# Tuning a minibinder against a Halomonas phospholipid transport protein

The target is the phospholipid transport system transporter-binding protein from Halomonas.

Target sequence: MTRLLSQPLATLDVEQSTLRVTGDVGMTAAAELAAAGAKWLETGGEKAVGFDFSGVEKASSAVMSVLFEWLRTCKRHHIEVSAITLSAPLERLAALSELDALIHSPALTE

Starting binder sequence: SNISKEELIEMYKKLIEELEKGDMSEEEVEKKIEEFRKVKSPLARQAIRATAKSYLYKQKVLKNSKDEDEREEARQAAIFIKKFVKFLLENN

In silico complex, binder last:
């Protein structure tokens, strides 16, 4: 496990080709997490990665912006996304948007 | 596709501007969505309909609820679908 970024309330770690976000992600932290993960994706040489948001404490669209930036980076660099895991609050937000099935679709990264 | 990516993104932005006013009936929204019938991507059409549903839900919640957690959740859901659809249309 390698720590890529530590914020007062949130962290970004890498374990077994998975980017893991833990904690309370506000707007400022989201931008920094997005940038740090994107840099790792661009320079790390991985052909397949996972995203694990199961440790995210609060549902917010700021957290989803992190996910979308990483999906965009993976598409640009031809990196396969093998799994996306959301916390229960984030799954509820996705369901209220009627997009929970679409977020878990592998078509997002093709 | 009959519609260019750039045209579709612009049509979507105009839809969002109208939905954010918060005063559209379900009938008015359905008429606006009909402009997207010629979009060939089923995923894009589904996402546009989901946008309308999420914004109408937000409009209903903000009009009828005093629960600030419920109101904020509805706002976040609308922002979430807007960001998702922007991502989808830009990276199709």
């Amino acid at each position: 496990m390698t720590r890529l970024l530590s914020q007062p309330l949130a962290t970004l770690d890498v374990e077994q080709s998975t980017l893991r976000v833990t904690g309370d992600v506000g707007m400022t932290a989201a931008a920094e997490l997005a940038a740090a993960g994107a840099k790792w994706l661009e320079t790390g040489g991985e052909k397949a990665v996972g995203f694990d948001f199961s440790g995210v404490e609060k549902a917010s669209s700021a957290v989803m912006s992190v996910l979308f930036e990483w999906l965009r980076t993976c598409k640009r660099h031809h990196i396969e996304v093998s799994a996306i895991t959301l916390s229960a609050p984030l799954e509820r937000l996705a369901a209220l948007s009627e997009l929970d099935a679409l977020i878990h679709s592998p078509a997002l990264t093709e | 596709s009959n519609i260019s990516k750039e045209e579709l993104i612009e049509m979507y932005k105009k839809l969002i501007e109208e939905l954010e006013k918060g005063d559209m009936s379900e009938e008015e929204v359905e008429k606006k969505i009909e402009e997207f019938r010629k979009v060939k991507s089923p995923l894009a059409r589904q996402a546009i309909r989901a946008t309308a549903k999420s914004y109408l839900y937000k409009q209903k919640v903000l009009k009828n609820s005093k629960d600030e957690d419920e109101r904020e959740e509805a706002r976040q859901a609308a922002i979430f679908i807007k960001k998702f659809v922007k991502f989808l249309l830009e990276n199709n």

All structures and binding effects described here are computed predictions, not measurements.

## Round 1: S54I+E73W

The starting design is the current lead, and it receives S54I+E73W. Binder S54, on helix 3, only grazes target L96 and S97. Binder E73, on helix 4, lies against target L96 and forms a salt bridge with target R92.

The prediction flags a possible affinity loss, and the pair is dropped. The variant has no reliable placement on the target. Tryptophan cannot replace the charge pairing, which may be the cost, but either substitution could be responsible.

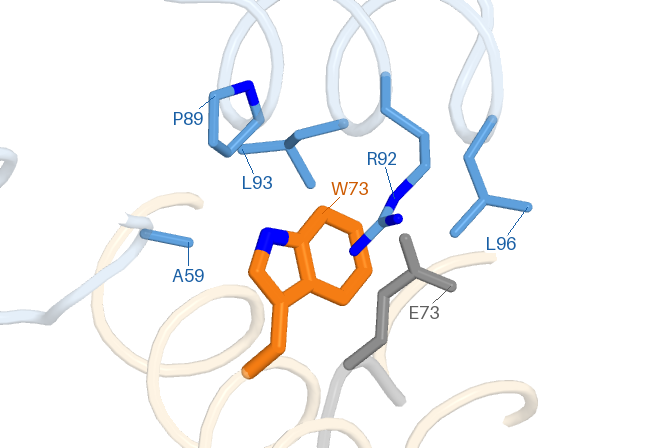
Binder E73W near target R92, L93 and L96, with the old side chain in gray, the new one in orange and target residues in blue. The close-ups each come from a single predicted structure, whose polar contacts are dashed; the text counts only contacts that most of the models share.

## Round 2: Q76Y

Consider Q76Y, which replaces a helix 4 glutamine that hydrogen bonds to the backbone of target S61 and touches target L93.

Relative to the current lead, predicted affinity is lowered. No dependable complex emerges, so the reason is an inference: a rigid ring may be unable to put its polar group where the flexible glutamine does.

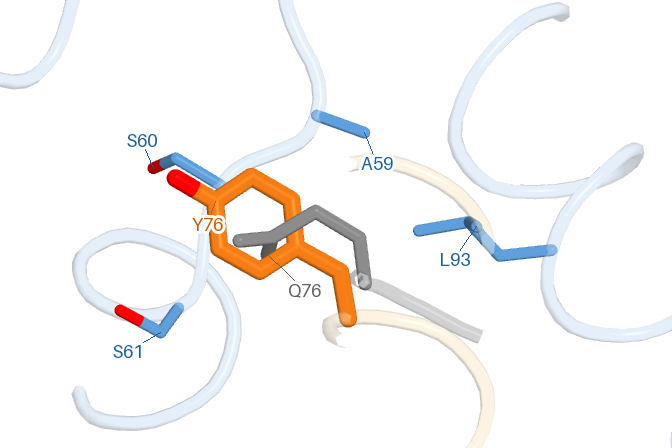
Binder Q76Y beside target S60, S61 and L93.

## Round 3: Q76S+F87L

Q76S+F87L shortens two binder side chains. Q76 reaches the backbone of target S61, while F87, further along helix 4, rests on target F68, L71 and R72.

In the model, the pair renders the binder less sticky, and its position becomes uncertain. Serine may fall short of the hydrogen bond, or leucine may cover less surface than the ring.

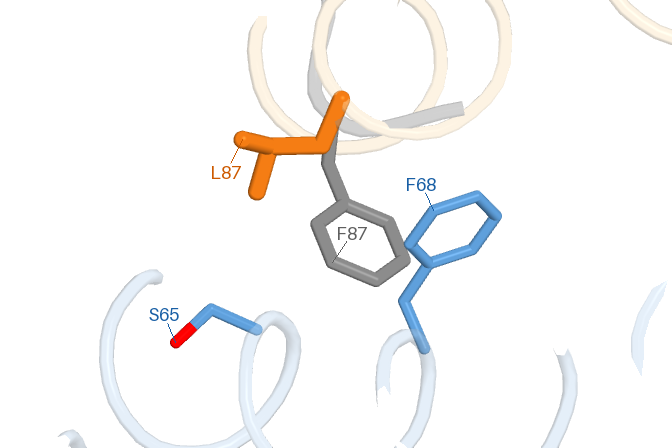
Binder F87L near target S65 and F68, with the old binder laid onto the new pose.

## Round 4: Q76E

Q76E puts an acid of nearly the same shape in place of the binder glutamine that meets target S61 and L93.

With it introduced, computed affinity holds about steady, and the current lead stays. E76 hydrogen bonds to both the backbone and side chain of target S61 but leaves target L93. Length and the ability to accept a hydrogen bond seem to matter more here than charge.

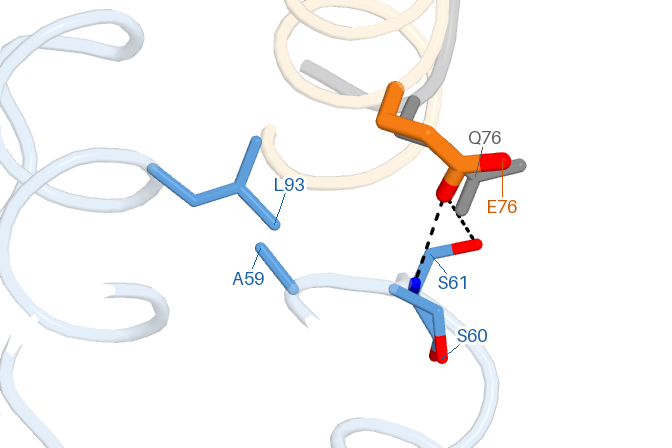
Binder Q76E beside target S60, S61 and L93.

## Round 5: F80A

F80A removes a ring from the middle of binder helix 4, where it contacts target M64, F68, L93, A94 and I103.

Once it is introduced, the predicted interaction strengthens greatly, and this variant becomes the current lead. A80 sits against target S61 and M64. Elsewhere, binder L43 and F87 reach target L108 and binder S54 hydrogen bonds to the backbone of target L96, while the backbone of binder N91 loses its bond to target K75.

The ring probably props the two proteins apart, whereas a methyl group lets them settle together. A residue with many neighbors can still be too large for its site.

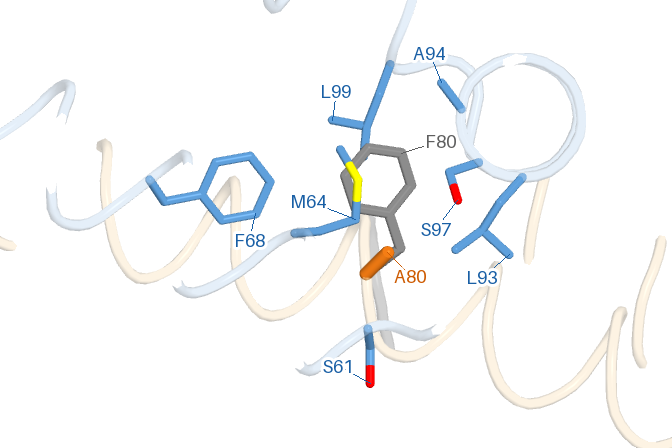
Binder F80A among target S61, M64, F68 and L93.

## Round 6: L43F+A47F

L43F+A47F adds two rings to binder helix 3. In the current lead, which now carries F80A, L43 touches target L102, A107 and L108, and A47 just brushes target L102.

The modelled interface is less stable, so neither is kept. Neither ring finds a lasting contact, and the binder shifts: its T51 and S54 move onto target E98, its A50 and K53 stop packing there, and its Q46 leaves target L102. This edge of the interface apparently cannot take the combined bulk.

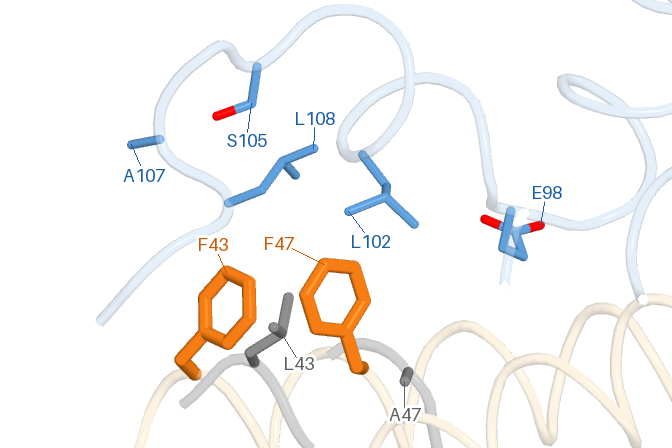
Binder L43F+A47F near target E98, L102, A107 and L108.

## Round 7: I81N

I81N places a polar amide where the binder's isoleucine rests against target S97 and L99.

The computed result flags a possible affinity loss. N81 hydrogen bonds to the backbone of target S97 but no longer touches L99. Binder K83 gains a bond to target S65, while binder S54 and F87 lose their links to target L96 and L108, respectively. The new hydrogen bonds probably fail to repay the lost hydrophobic contact and the cost of taking an amide out of water.

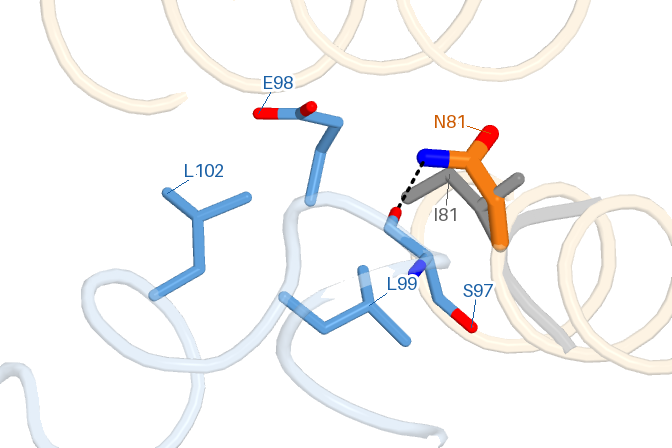
Binder I81N beside target S97, E98 and L99.

## Round 8: K53H+I81F

Consider K53H+I81F. Binder K53 forms a salt bridge with target E98, and binder I81 lies on target S97 and L99.

Expected affinity falls far below that of the current lead, with no trustworthy bound arrangement. Histidine, shorter and mostly neutral, is a poor partner for glutamate, and phenylalanine may crowd the isoleucine's site. The two effects cannot be separated.

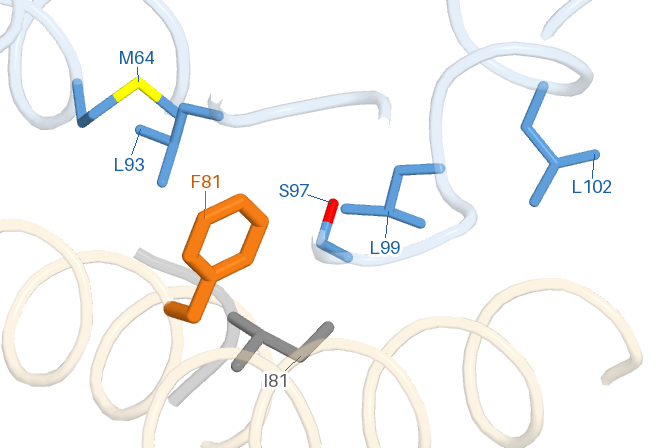
Binder I81F near target M64, S97 and L99.

## Round 9: A80F+F87W

A80F+F87W restores one binder ring and enlarges another. A80 meets target S61 and M64, while F87 meets target F68, L71, R72 and L108.

The pair is predicted to make the binder much less sticky, and the new contacts are unresolved. Undoing F80A is a likely cause, given round 5, so little can be concluded about the tryptophan.

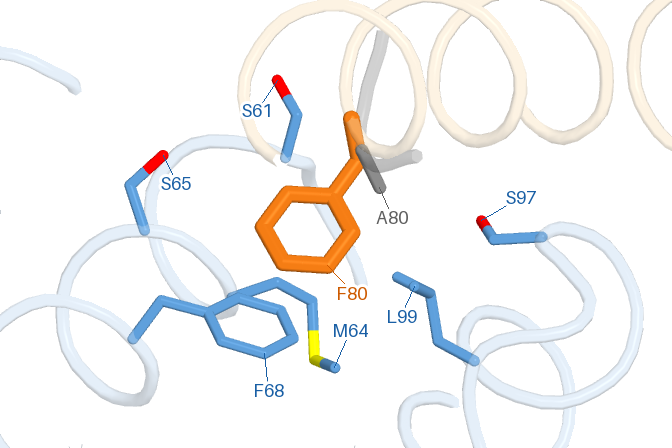
Binder A80F among target S61, M64 and F68.

## Round 10: Q76L+F84D

Q76L+F84D alters both a polar and a nonpolar contact. Binder Q76 now touches target S60 and hydrogen bonds to S61, and binder F84 nestles among target F68, L99, L102 and L108.

With both introduced, predicted affinity falls sharply, and no convincing complex forms. Each change looks mismatched: leucine's side chain cannot hydrogen bond, and aspartate brings a charge to a hydrophobic patch.

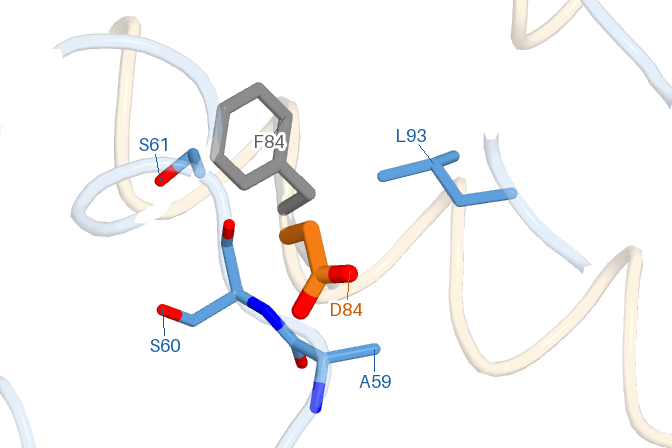
Binder F84D with target S60, S61 and L93, the old binder being laid onto the new pose.

## Round 11: F84N+N91D

F84N+N91D replaces the same binder ring with a neutral amide. It also changes binder N91, which only skims target R72, K75 and R76.

The modelled interaction weakens greatly, leaving the binding geometry undetermined. An acid near those basic residues seems reasonable, so losing the ring from its hydrophobic patch is the likelier cause, though it is not tested alone.

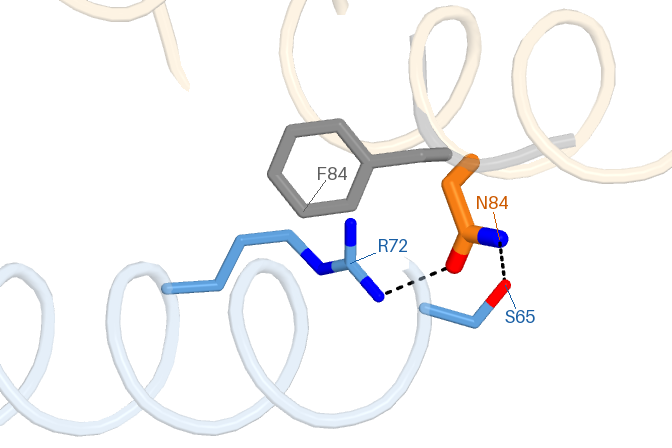
Binder F84N with target S65 and R72, the old binder being superimposed on the new pose.

## Round 12: K53R+K83S

K53R+K83S replaces two binder lysines. K53 pairs with target E98, while K83 hydrogen bonds to target S61 and leans on F68.

The interface is predicted to be more stable, and both substitutions join F80A in the current lead. R53 keeps the salt bridge, and S83 makes only glancing contact with target S65 and F68. Binder L43 leaves target A107, and the backbone of binder A77 loses its bond to target S97.

These contacts do not explain the gain. Arginine may pair better with the acid, or serine may relieve crowding.

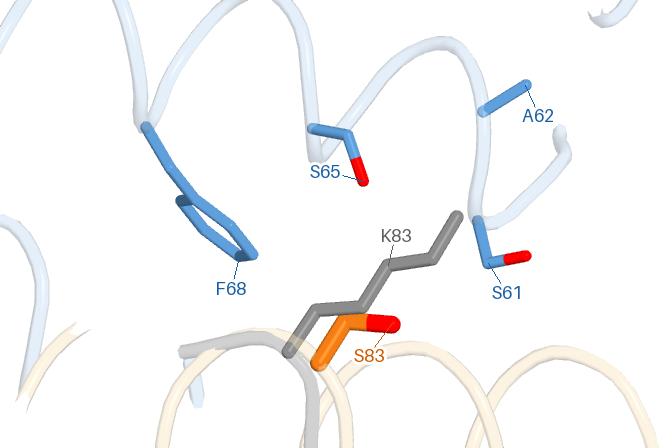
Binder K83S near target S61, S65 and F68.

## Round 13: Q76E+F84Y

Q76E+F84Y makes two conservative changes. Binder Q76 contacts target S60 and S61, and binder F84 contacts target F68, L99, L102 and L108.

The prediction flags a possible drop in affinity. E76 preserves the glutamine's contacts, but Y84 loses target L108. Since Q76E alone is about neutral in the starting design, suspicion falls on tyrosine's hydroxyl, which may sit poorly among nonpolar side chains.

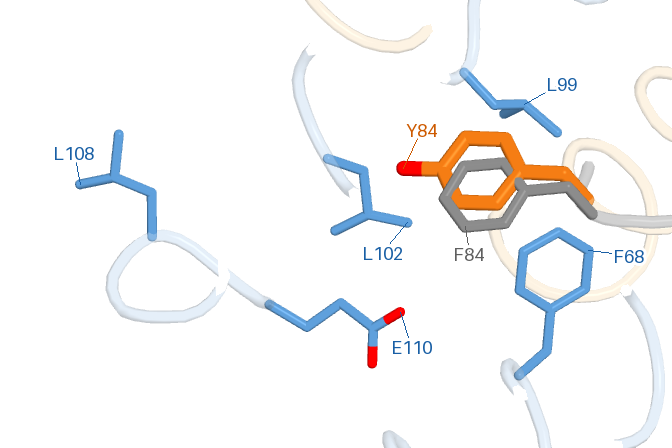
Binder F84Y among target F68, L99, L102 and L108.

## Round 14: E72R

Consider E72R, a charge reversal at a binder helix 4 position with no persistent target contact.

Computed affinity is neither clearly raised nor lowered, and the substitution is not kept. R72 hydrogen bonds to the backbone of target A59 and touches target K58. Repulsion between the two positive charges may cancel what the new contacts offer.

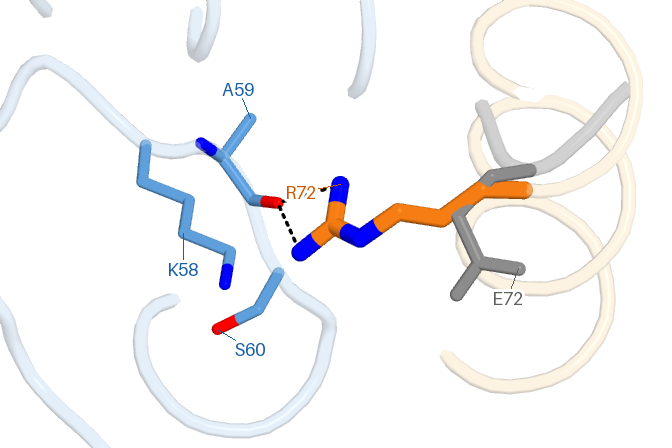
Binder E72R beside target K58, A59 and S60.

## Round 15: F84Y+N91Q

F84Y+N91Q adds a hydroxyl to the binder ring in the hydrophobic patch and lengthens binder N91, which now rests on target R72.

In the model, this leaves the binder far less sticky. Y84 again loses target L108, and Q91 moves to target K75. Binder A77 regains its bond to target S97 and binder F87 reaches target L71, but binder Q46, S54 and A80 lose contacts with target L102, L96 and S61, respectively. Tyrosine is common to both F84Y setbacks, although the larger loss here suggests that N91Q may also contribute.

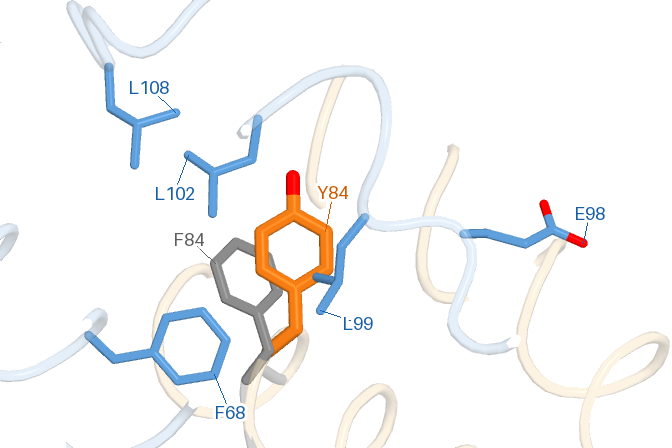
Binder F84Y near target F68, L99, L102 and L108.

## Round 16: A77H+A80F

A77H+A80F enlarges two binder alanines a helical turn apart. A77 faces target L96 and S97, and A80 faces target S61 and M64.

With these introduced, expected affinity drops steeply, and the binder cannot be placed with confidence. Helix 4 probably runs too close to the target for this much bulk, though the histidine's own share is unknown.

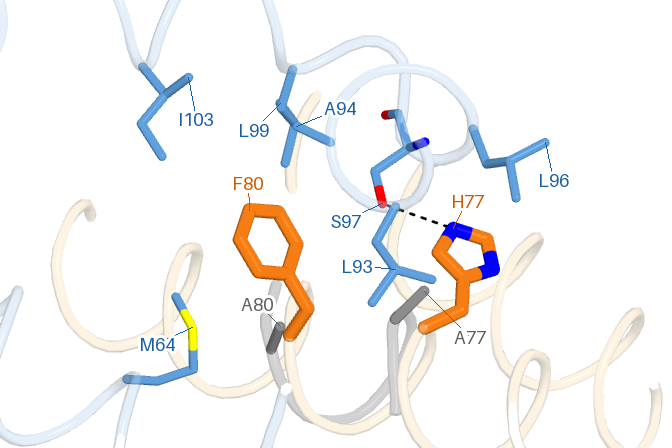
Binder A77H+A80F among target M64, L93, L96 and S97.

## Round 17: A50V+R53Y

A50V+R53Y changes two binder residues that lie against target E98, with R53 supplying the salt bridge.

Once the pair is introduced, the predicted interaction weakens severely, and no reliable pose remains. As in round 8, removing the positive charge at position 53 accompanies a large loss. Valine's branched side chain could also crowd the contact.

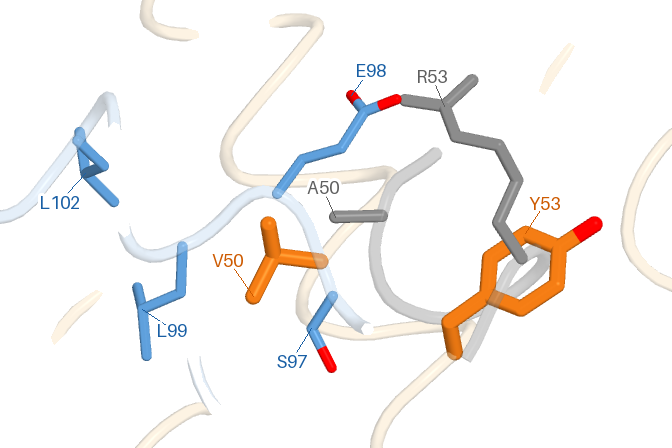
Binder A50V+R53Y near target S97, E98 and L99.

## Round 18: V29A+E72R

V29A+E72R combines a helix 2 substitution with the earlier charge reversal. Neither original binder residue touches the target consistently.

The modelled interface is about as stable as before, and the current lead is retained. Neither new residue holds a target contact, which suggests that those made by R72 in round 14 are incidental.

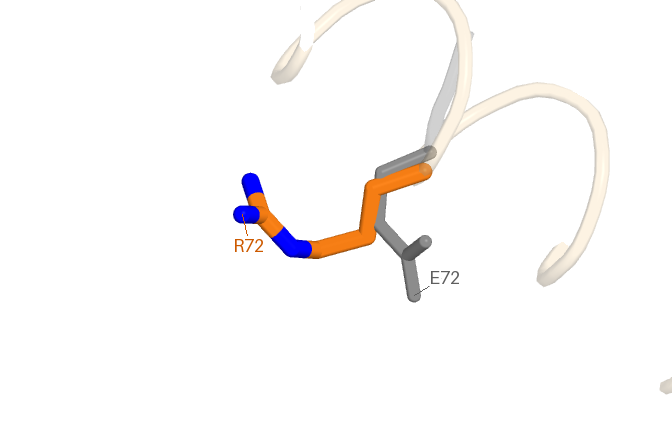
Binder E72R, with no target residue close enough to be drawn.

## Round 19: A47K+A80S

A47K+A80S makes two binder alanines polar. A47 rests on target L102, and A80 on target S61 and M64.

The prediction flags a possible affinity loss, and the pair is discarded. K47 trades target L102 for a hydrogen bond to the backbone of target E98, while S80 keeps only target M64. Binder Q76 gains target L93, but binder Q46, F84 and F87 lose target L102, L108 and F68, respectively. Either substitution may disturb the fit along the hydrophobic patch.

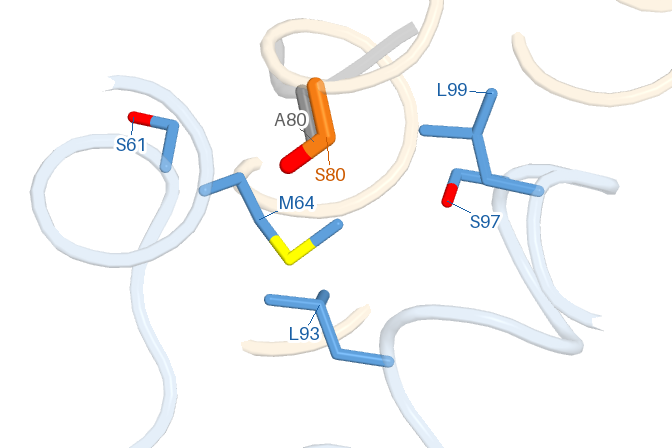
Binder A80S near target S61, M64 and L93.

## What this target wants from a binder

The best design overall is the round 12 lead, K53R+F80A+K83S, which is predicted to bind far better than the start and has a confidently modelled interface.

Final binder sequence: SNISKEELIEMYKKLIEELEKGDMSEEEVEKKIEEFRKVKSPLARQAIRATARSYLYKQKVLKNSKDEDEREEARQAAIAIKSFVKFLLENN

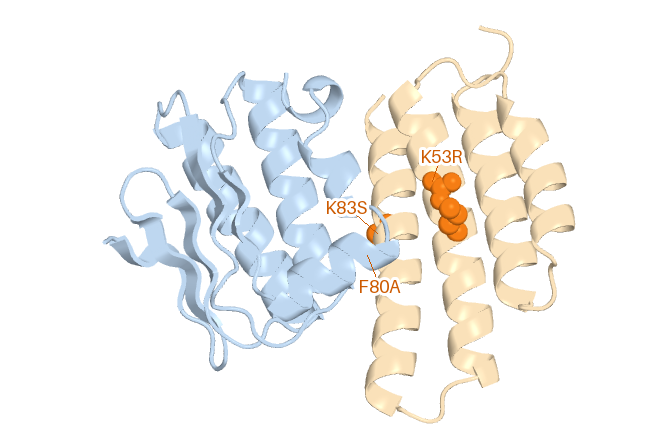
The final complex, with the target in pale blue, the binder in pale orange and the side chains of K53R+F80A+K83S as orange spheres.

The predictions favor a binder whose helices 3 and 4 lie close against the target. The clearest preference is for alanine over phenylalanine at binder position 80, opposite target S61 and M64. Nearby, they favor nonpolar coverage: binder A77 and Y57 on target L96, binder I81 on target L99, binder F87 on target F68, and binder F84 among target F68, L99, L102 and L108. Binder L43 and A47 line the edge of that patch.

Polar contacts complete the favored interface. Binder position 53 offers a positive charge to target E98, binder E73 pairs with target R92, and binder S54 bonds to the backbone of target L96. Glutamine or glutamate at binder position 76 hydrogen bonds to target S61. The predicted benefit of binder R53 and S83 is shown only for the pair.

The predictions disfavor added bulk at binder positions 43, 47, 77 and 80, polar groups at 81 and 84, tyrosine at 76, and removal of either salt bridge. The evidence is firmest at 76, 80 and 81, where single substitutions isolate the effect. Overall, a close fit appears to count for more with this target than extra hydrogen bonds or larger side chains.